# Mutating an antibody against a kinesin light chain

The target, from the kinesin light chain of Amphimedon queenslandica: YCCGAERNVVALRLLYRVMYLIMLTLGEDHPEMSNVDFNIGLLLSNAGHYEESQAYLESARRLQNK

The starting antibody Fv: VH: QVQLQESGPGLVKPSETLSLTCTVSGGSIFSPYVLWGWIRQPPGKGLEWIGSIFPREFSYYNPSLKSRVTISVDTSKNQFSLKMNSMTAADTAVYYCARERAGYNKESGRSTHLWLDYWGQGTLVTVSS VL: QSALTQPPSVSGAPGQRVAISCTGSSANSGRSADVHWYQQLPRTAPKLLIYGSSIRASGVPDRFSGSQSGTSASLVITGLQPEDEADYFCQSGDVSREMLVFGTGTKVTVL

Co-folded model of the target and the binder:
Amino acid sequence: YCCGAERNVVALRLLYRVMYLIMLTLGEDHPEMSNVDFNIGLLLSNAGHYEESQAYLESARRLQNK
Amino acid sequence: QVQLQESGPGLVKPSETLSLTCTVSGGSIFSPYVLWGWIRQPPGKGLEWIGSIFPREFSYYNPSLKSRVTISVDTSKNQFSLKMNSMTAADTAVYYCARERAGYNKESGRSTHLWLDYWGQGTLVTVSS
Amino acid sequence: QSALTQPPSVSGAPGQRVAISCTGSSANSGRSADVHWYQQLPRTAPKLLIYGSSIRASGVPDRFSGSQSGTSASLVITGLQPEDEADYFCQSGDVSREMLVFGTGTKVTVL
Repeated sequence: YCCGAERNVVALRLLYRVMYLIMLTLGEDHPEMSNVDFNIGLLLSNAGHYEESQAYLESARRLQNK
Repeated sequence: QVQLQESGPGLVKPSETLSLTCTVSGGSIFSPYVLWGWIRQPPGKGLEWIGSIFPREFSYYNPSLKSRVTISVDTSKNQFSLKMNSMTAADTAVYYCARERAGYNKESGRSTHLWLDYWGQGTLVTVSS
Repeated sequence: QSALTQPPSVSGAPGQRVAISCTGSSANSGRSADVHWYQQLPRTAPKLLIYGSSIRASGVPDRFSGSQSGTSASLVITGLQPEDEADYFCQSGDVSREMLVFGTGTKVTVL
């Protein structure tokens, strides 16, 4: 395996693409977006981007509790 | 309040590369649920989306332009940029940068598609010998 | 490129009502996507007017309203005023092409 930083970038790229495709399809909340937001938040927290991470984790919690 | 300002040359020779920069002020380029986009408008014509980029540099392009367009972010300057190769007279247009939003809207109670809530003033780029 | 279709122009006297249609062209979507609206005053950048099909942007007068039914959206201006003379563009997403798509634009003329 490459270092964890490179794997995190690849994973983050895939998650942002999924997020973008969901945003393009409908204007409604989607439970699938909750998982995407959660994983983006985890990867950002692991990279030290705590304020940005918090925004995604709060969104994931909100979508899960709809 | 977020503000965007385009900068770059107003004149580009045919076949050369256009480079434009958008400076973001009043907010961080690393805002969640935003992309930073480029749109152009030929004189007297409609709007054409060129592409958008997430702050983490994951970009999306209009398929008709994708082969010659690159959008990038310079986080140290709170800027993002457009590079367009092989310019022709047909590329003469006003170029706008804009902030693209997505996400949940508390007031409507639903997620909303990507809309452009802040626009730069635009910069005219003329492609001429 | 599939653009959203708008009438090239509409006109009305001050105080009148005008409506601008925006029809989607993508057979691929099969879904009702949100439509956003932008006002472009002469020699200025576009400005967000309506997003999420019907939500007015901050500072937009309530004489502007948006609605959507199926693949068709509408922007309505009531109590038309001289300062409303501008170009209006709708915009939506096209998931099959992974892009944003603008409407062809409508010039609103007052008087």

The site is mostly helical. Target Tyr16, Met19, Tyr20, Met23 and Leu24 offer a hydrophobic surface, while target Arg17, Glu28, Asp29, Asp37 and Glu52 supply charges. Below, "heavy" and "light" always mean the antibody's chains, each numbered sequentially. All structures and binding effects here are computed rather than measured. Each round mutates the current lead, the best design so far.

1. Is there any binding benefit from heavy alanine 102 to glycine? No benefit is predicted, and no harm. Contact with target Met23 goes and the pose shifts, while heavy Arg101 gains a salt bridge to target Glu28, perhaps in compensation. The starting design remains the current lead.

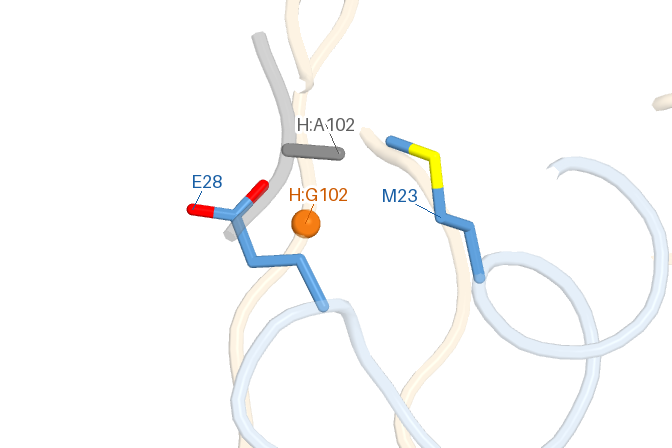
Heavy alanine 102 to glycine beside target Met23 and Glu28, with the old side chain gray, the new one orange and target residues blue. The close-ups each come from a single predicted structure, whose polar contacts are dashed; a bond that most other predictions lack is treated as absent in the text.

2. Does heavy arginine 56 to glutamine make a better binder? No, a poorer one is predicted. The arginine hydrogen-bonds to target His49 and pairs with target Glu52. Neutral glutamine cannot keep that salt bridge, a plausible cause, though the variant has no reliable pose. Arginine stays.

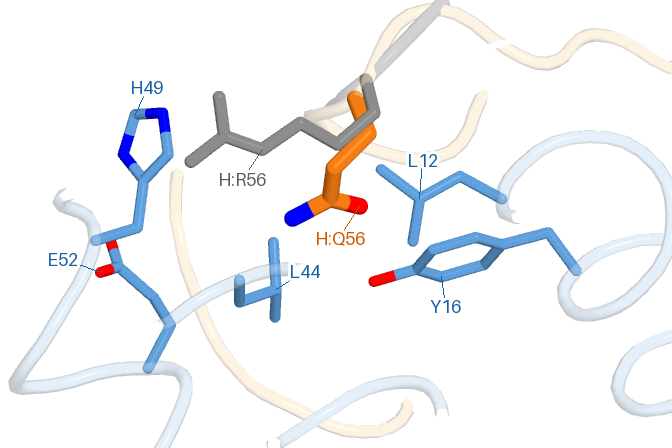
Heavy arginine 56 to glutamine, near target Tyr16, His49 and Glu52.

3. Is complex formation favored or disfavored by heavy phenylalanine 58 to tryptophan? Disfavored, in the prediction, so phenylalanine stays. Its ring rests against target Leu12, Arg13 and Tyr16. The larger indole may not fit there, but its placement is uncertain.

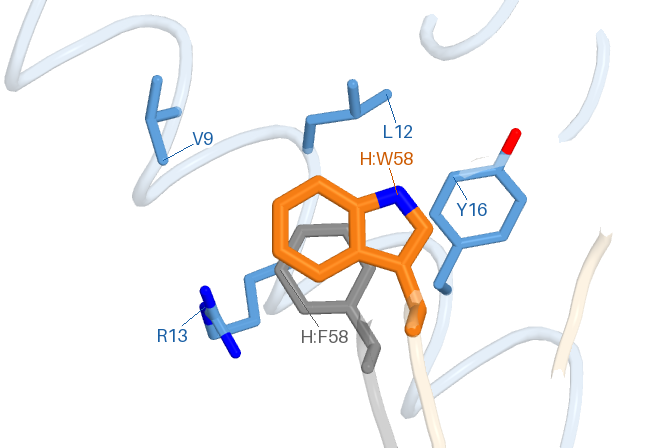
Heavy phenylalanine 58 to tryptophan, near target Leu12, Arg13 and Tyr16.

4. Do heavy phenylalanine 54 to tyrosine, heavy arginine 110 to lysine and light glycine 93 to serine affect binding? They seem to: predicted binding weakens, and none is kept. Heavy Phe54 lies against target Tyr16, Met19 and Tyr20, whereas the other two positions only graze the target. Burying a hydroxyl could be costly, but no dependable structure supports this, and the mutations cannot be separated.

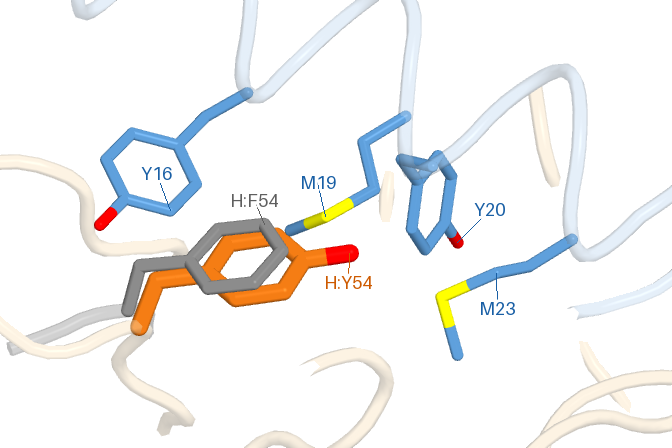
Heavy phenylalanine 54 to tyrosine, near target Tyr16, Met19 and Tyr20.

5. With heavy serine 111 to asparagine, is the complex more or less stable? About equally stable, as modelled. Serine touches target Glu28 and hydrogen-bonds to target Asp29. Asparagine makes only glancing contacts, suggesting those bonds add little here. The current lead stands.

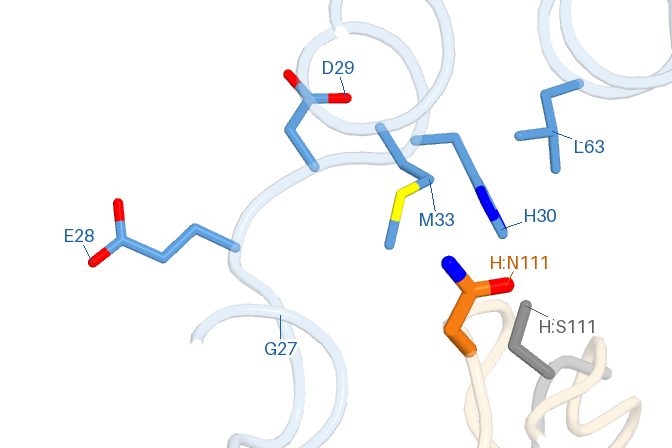
Heavy serine 111 to asparagine, near target Glu28, Asp29 and His30.

6. Does binding gain anything from heavy histidine 113 to serine? Yes, a predicted benefit, and this becomes the current lead. Histidine hydrogen-bonds to the backbone of target Met23, Leu24 and Leu26, while serine simply rests against target Thr25. Heavy Phe54, however, now reaches target Met23, and heavy Ser111 engages target Asp29 more fully. The smaller residue may let the surrounding interface settle.

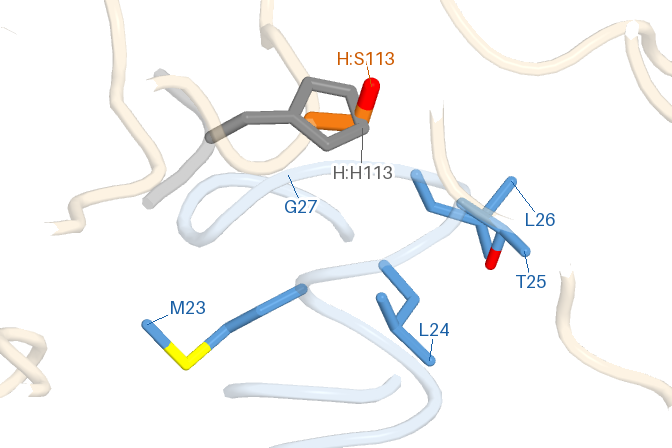
Heavy histidine 113 to serine, along target Met23 through Gly27.

7. Is the version with heavy tyrosine 60 to phenylalanine a better binder? No, the two are predicted to be on par, and tyrosine stays. Either ring lies against target Arg17 and Tyr20, so the hydroxyl appears dispensable.

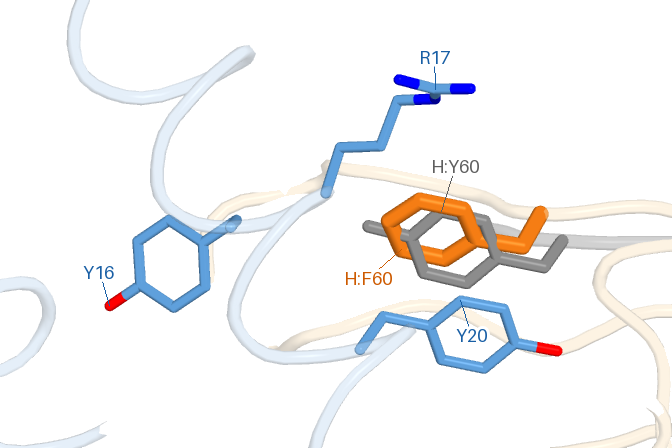
Heavy tyrosine 60 to phenylalanine, near target Tyr16, Arg17 and Tyr20.

8. Do heavy tyrosine 33 to lysine, heavy alanine 102 to proline and heavy serine 108 to threonine favor or disfavor the complex? They strongly favor it in the prediction, and all enter the current lead. Heavy Tyr33 hydrogen-bonds to target Asp37 and Ser59. Lysine instead forms salt bridges with target Glu28 and Asp37, laying its hydrocarbon stem against target Met19, Met23 and Tyr56. Heavy Pro102 touches target Met23 and Glu28 and may stiffen its loop, while heavy Thr108 makes no lasting contact. Charge pairing is an attractive explanation, but no mutation is tested alone.

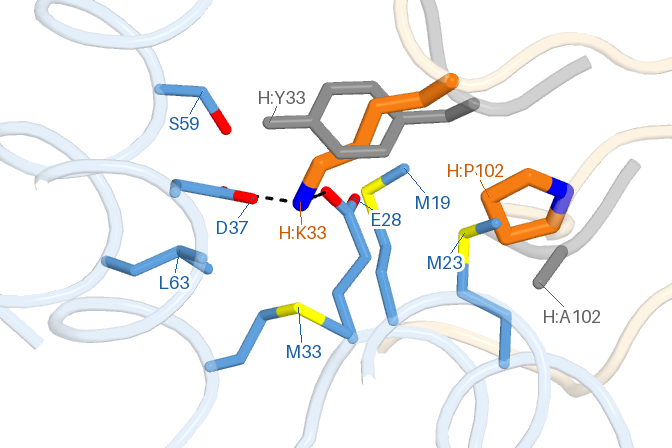
Heavy tyrosine 33 to lysine and alanine 102 to proline, near target Met23, Glu28 and Asp37.

9. Would light valine 95 to alanine leave the complex more or less stable? Computed stability is about the same, and valine stays. Contact with target Leu21 fades, possibly offset by light Asn28 meeting target Leu26 and a backbone hydrogen bond between light Asp34 and target Thr25.

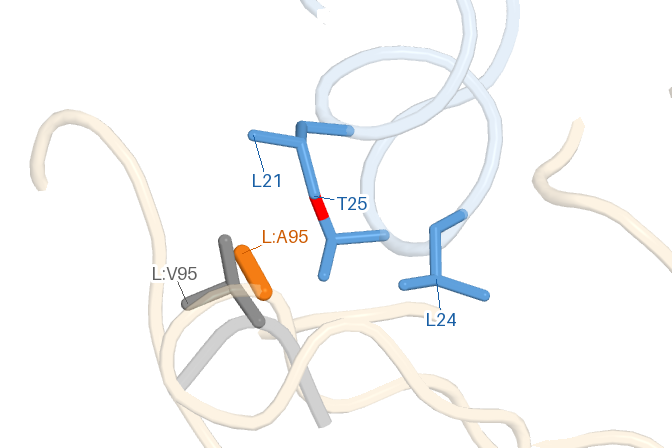
Light valine 95 to alanine, near target Leu21, Leu24 and Thr25.

10. Any binding benefit from heavy leucine 114 to arginine? None: it is a large predicted liability, and leucine stays. Leucine nestles among target Tyr20, Met23 and Leu24, with a backbone hydrogen bond to that methionine. The variant cannot be placed reliably, but this greasy patch probably suits a charge poorly.

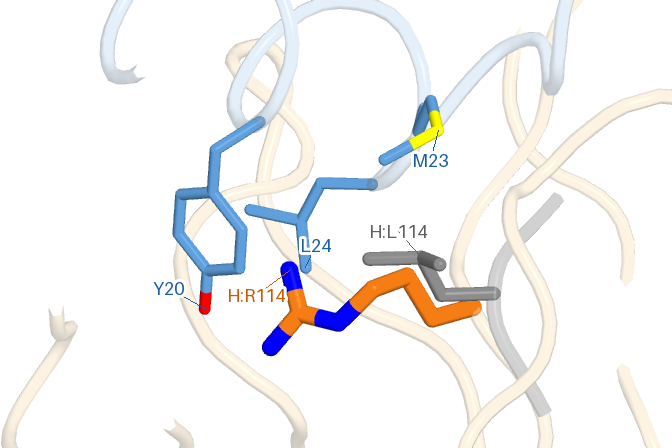
Heavy leucine 114 to arginine, overlaid on the earlier pose with target Tyr20, Met23 and Leu24.

11. Do heavy leucine 35 to phenylalanine, heavy phenylalanine 58 to lysine and light leucine 100 to lysine give a better binder? No, a far poorer one is predicted, and all are dropped. Heavy Phe35 keeps contact with target Tyr20 and adds target Met19. Heavy Lys58, though, trades aromatic packing for a positive charge near target Arg17, and light Lys100 only brushes target Leu24, where leucine sits snugly. Repulsion and lost packing may both contribute.

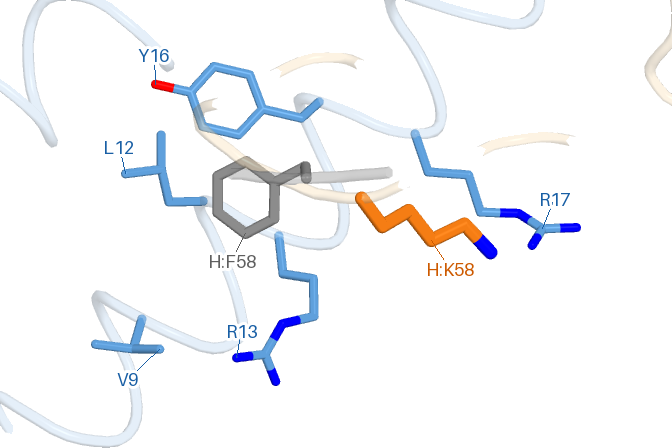
Heavy phenylalanine 58 to lysine, near target Arg13, Tyr16 and Arg17.

12. Is binding affected by heavy lysine 33 to glycine, heavy leucine 35 to glycine and heavy serine 113 to histidine? Apparently so: modelled binding weakens greatly, and the current lead stands. No trustworthy pose emerges, but glycines can supply neither the salt bridges to target Glu28 and Asp37 nor the side-chain contact with target Tyr20. The histidine also reverses round 6.

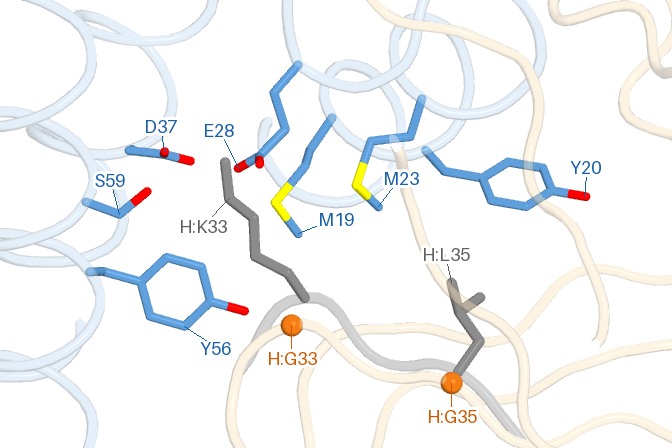
Heavy lysine 33 and leucine 35 to glycine, overlaid on the earlier pose with target Tyr20, Glu28 and Asp37.

13. If heavy tyrosine 60 to phenylalanine goes into the current lead now, is the complex more or less stable? Again about equally stable, by prediction. This time a hydrogen bond to the backbone of target Arg17 is lost, but the ring contacts survive and seem to suffice. Tyrosine stays.

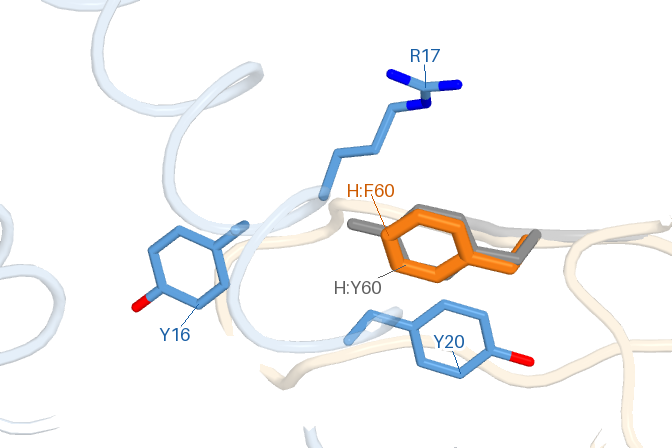
Heavy tyrosine 60 to phenylalanine, beside target Tyr16, Arg17 and Tyr20.

14. Is there a benefit in combining heavy serine 59 to proline, heavy tyrosine 60 to phenylalanine and light valine 95 to alanine? Neither benefit nor harm is predicted, and none is kept. Heavy position 59 has no persistent target contact either way, and the other mutations behave much as they do alone.

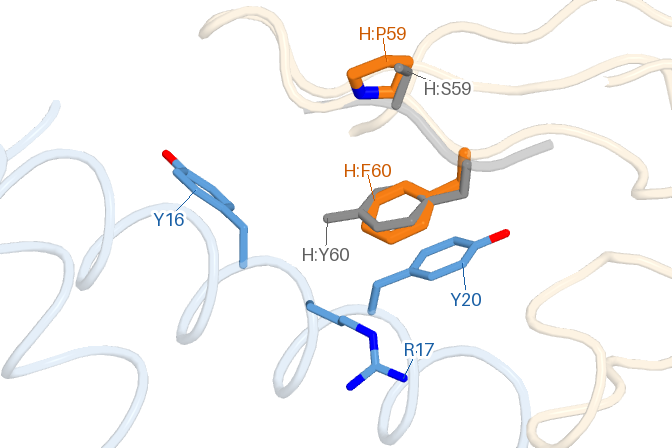
Heavy tyrosine 60 to phenylalanine and serine 59 to proline, with target Arg17 and Tyr20.

15. Is the antibody a better binder with heavy proline 32 to aspartate, heavy serine 113 to tyrosine and heavy leucine 114 to methionine? No, it is expected to be far poorer, so the current lead stands. The proline touches target Ala55 and Tyr56, the serine target Thr25, and the leucine the patch around target Met23. Added charge, bulk or flexibility might disturb these fits, but without a reliable pose the cause stays open.

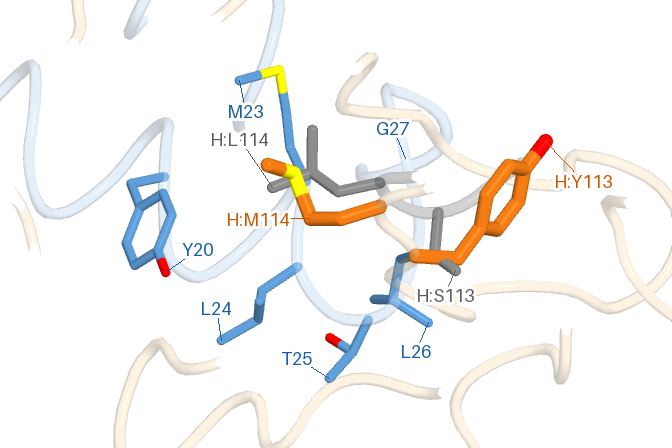
Heavy leucine 114 to methionine and serine 113 to tyrosine, overlaid on the earlier pose with target Tyr20, Met23 and Thr25.

16. Is complex formation favored or disfavored by heavy lysine 33 to tyrosine, heavy arginine 56 to glycine and light serine 32 to arginine? Strongly disfavored, as computed, and none is kept. Tyrosine hydrogen-bonds to target Asp37 and Ser59 but forfeits lysine's salt bridges. Glycine lets go of target Tyr16, His49 and Glu52, and light Arg32 merely skims target Thr25. Lost charge pairing would fit rounds 2 and 8.

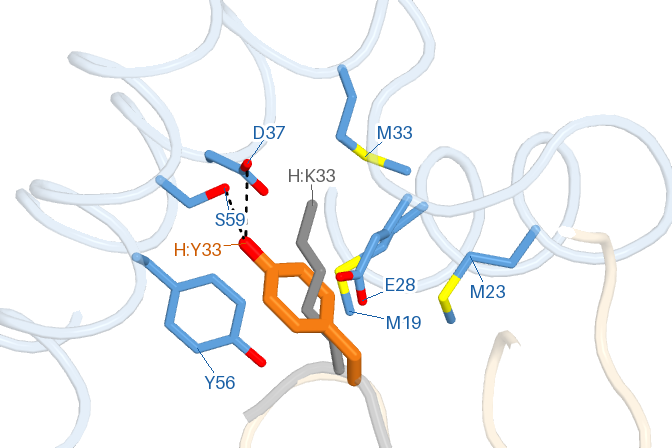
Heavy lysine 33 to tyrosine, near target Glu28, Asp37 and Ser59.

17. Do heavy phenylalanine 30 to tryptophan, heavy serine 111 to lysine and heavy serine 113 to methionine alter binding? They seem to: predicted binding weakens sharply, and all are dropped. Tryptophan keeps the contact with target Glu52. Lysine pairs with target Glu28 but approaches the positive target Arg62, and methionine touches target Leu24 instead of Thr25. Repulsion or crowding may outweigh the new salt bridge.

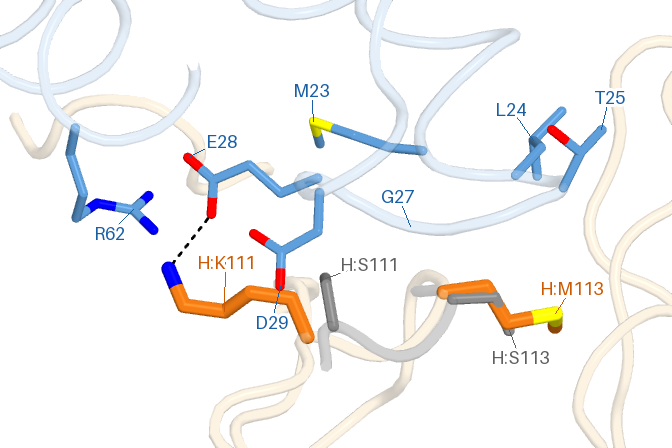
Heavy serine 111 to lysine and serine 113 to methionine, near target Leu24, Glu28 and Arg62.

18. With heavy leucine 35 to phenylalanine, heavy glycine 109 to aspartate and heavy serine 113 to proline, is the complex more or less stable? Less stable, as modelled, and none is kept. Phenylalanine adds target Met19 and Met23, aspartate's backbone hydrogen-bonds to target Lys66, and proline adds target Leu26. Yet heavy Phe54 loses target Tyr20 and Met23, as in round 11. Heavy Phe35 may displace it, although neither round isolates that mutation.

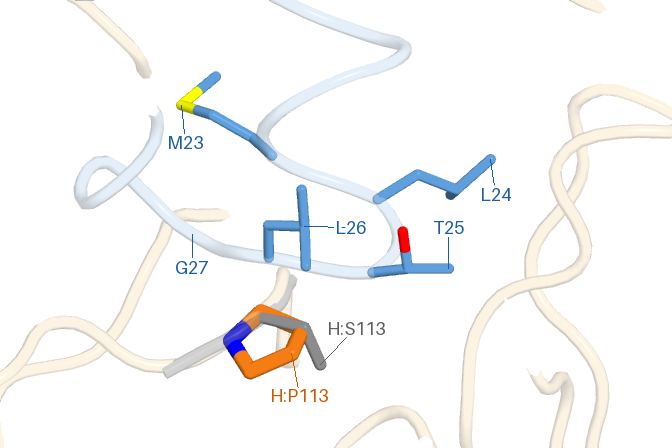
Heavy serine 113 to proline, along target Met23 through Gly27.

The best design comes from round 8 and is predicted to bind far better than the start, with a confidently modelled interface. Its heavy chain carries tyrosine 33 to lysine, alanine 102 to proline, serine 108 to threonine and histidine 113 to serine.

Its sequence: VH: QVQLQESGPGLVKPSETLSLTCTVSGGSIFSPKVLWGWIRQPPGKGLEWIGSIFPREFSYYNPSLKSRVTISVDTSKNQFSLKMNSMTAADTAVYYCARERPGYNKETGRSTSLWLDYWGQGTLVTVSS VL: QSALTQPPSVSGAPGQRVAISCTGSSANSGRSADVHWYQQLPRTAPKLLIYGSSIRASGVPDRFSGSQSGTSASLVITGLQPEDEADYFCQSGDVSREMLVFGTGTKVTVL

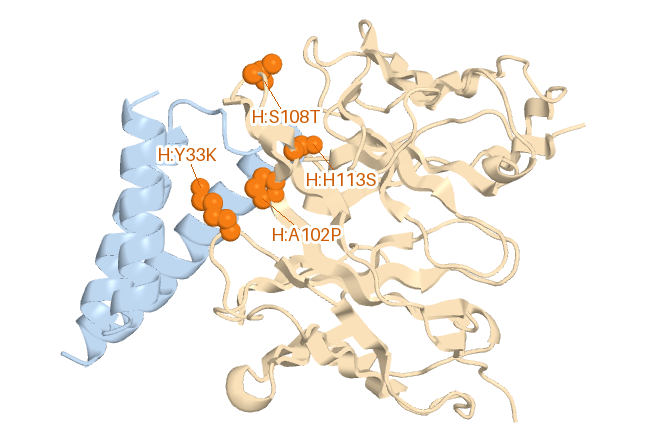
The final complex, with the target pale blue, the antibody pale orange and side chains that differ from the start as orange spheres.

The predictions favor a hydrophobic center with well-placed charges around it. Heavy Phe54, Phe58, Leu35 and Leu114, with light Leu100, cover the target helix from Leu12 to Leu24. Heavy Arg56 supplies a positive partner for target Glu52. Heavy Lys33 does so for target Glu28 and Asp37, though its benefit is seen only alongside heavy Pro102 and Thr108. Small serine is preferred to histidine at heavy 113, despite making fewer contacts. Heavy 60 accepts tyrosine or phenylalanine, and light 95 valine or alanine.

The predictions argue against arginine at heavy 114, a larger ring at heavy 58 and losing the charge at heavy 56. More tentatively, because the mutations come in groups, they disfavor positive charges near target Arg17 or Arg62, bulky residues at heavy 113, and replacing heavy Leu35 with either glycine or phenylalanine.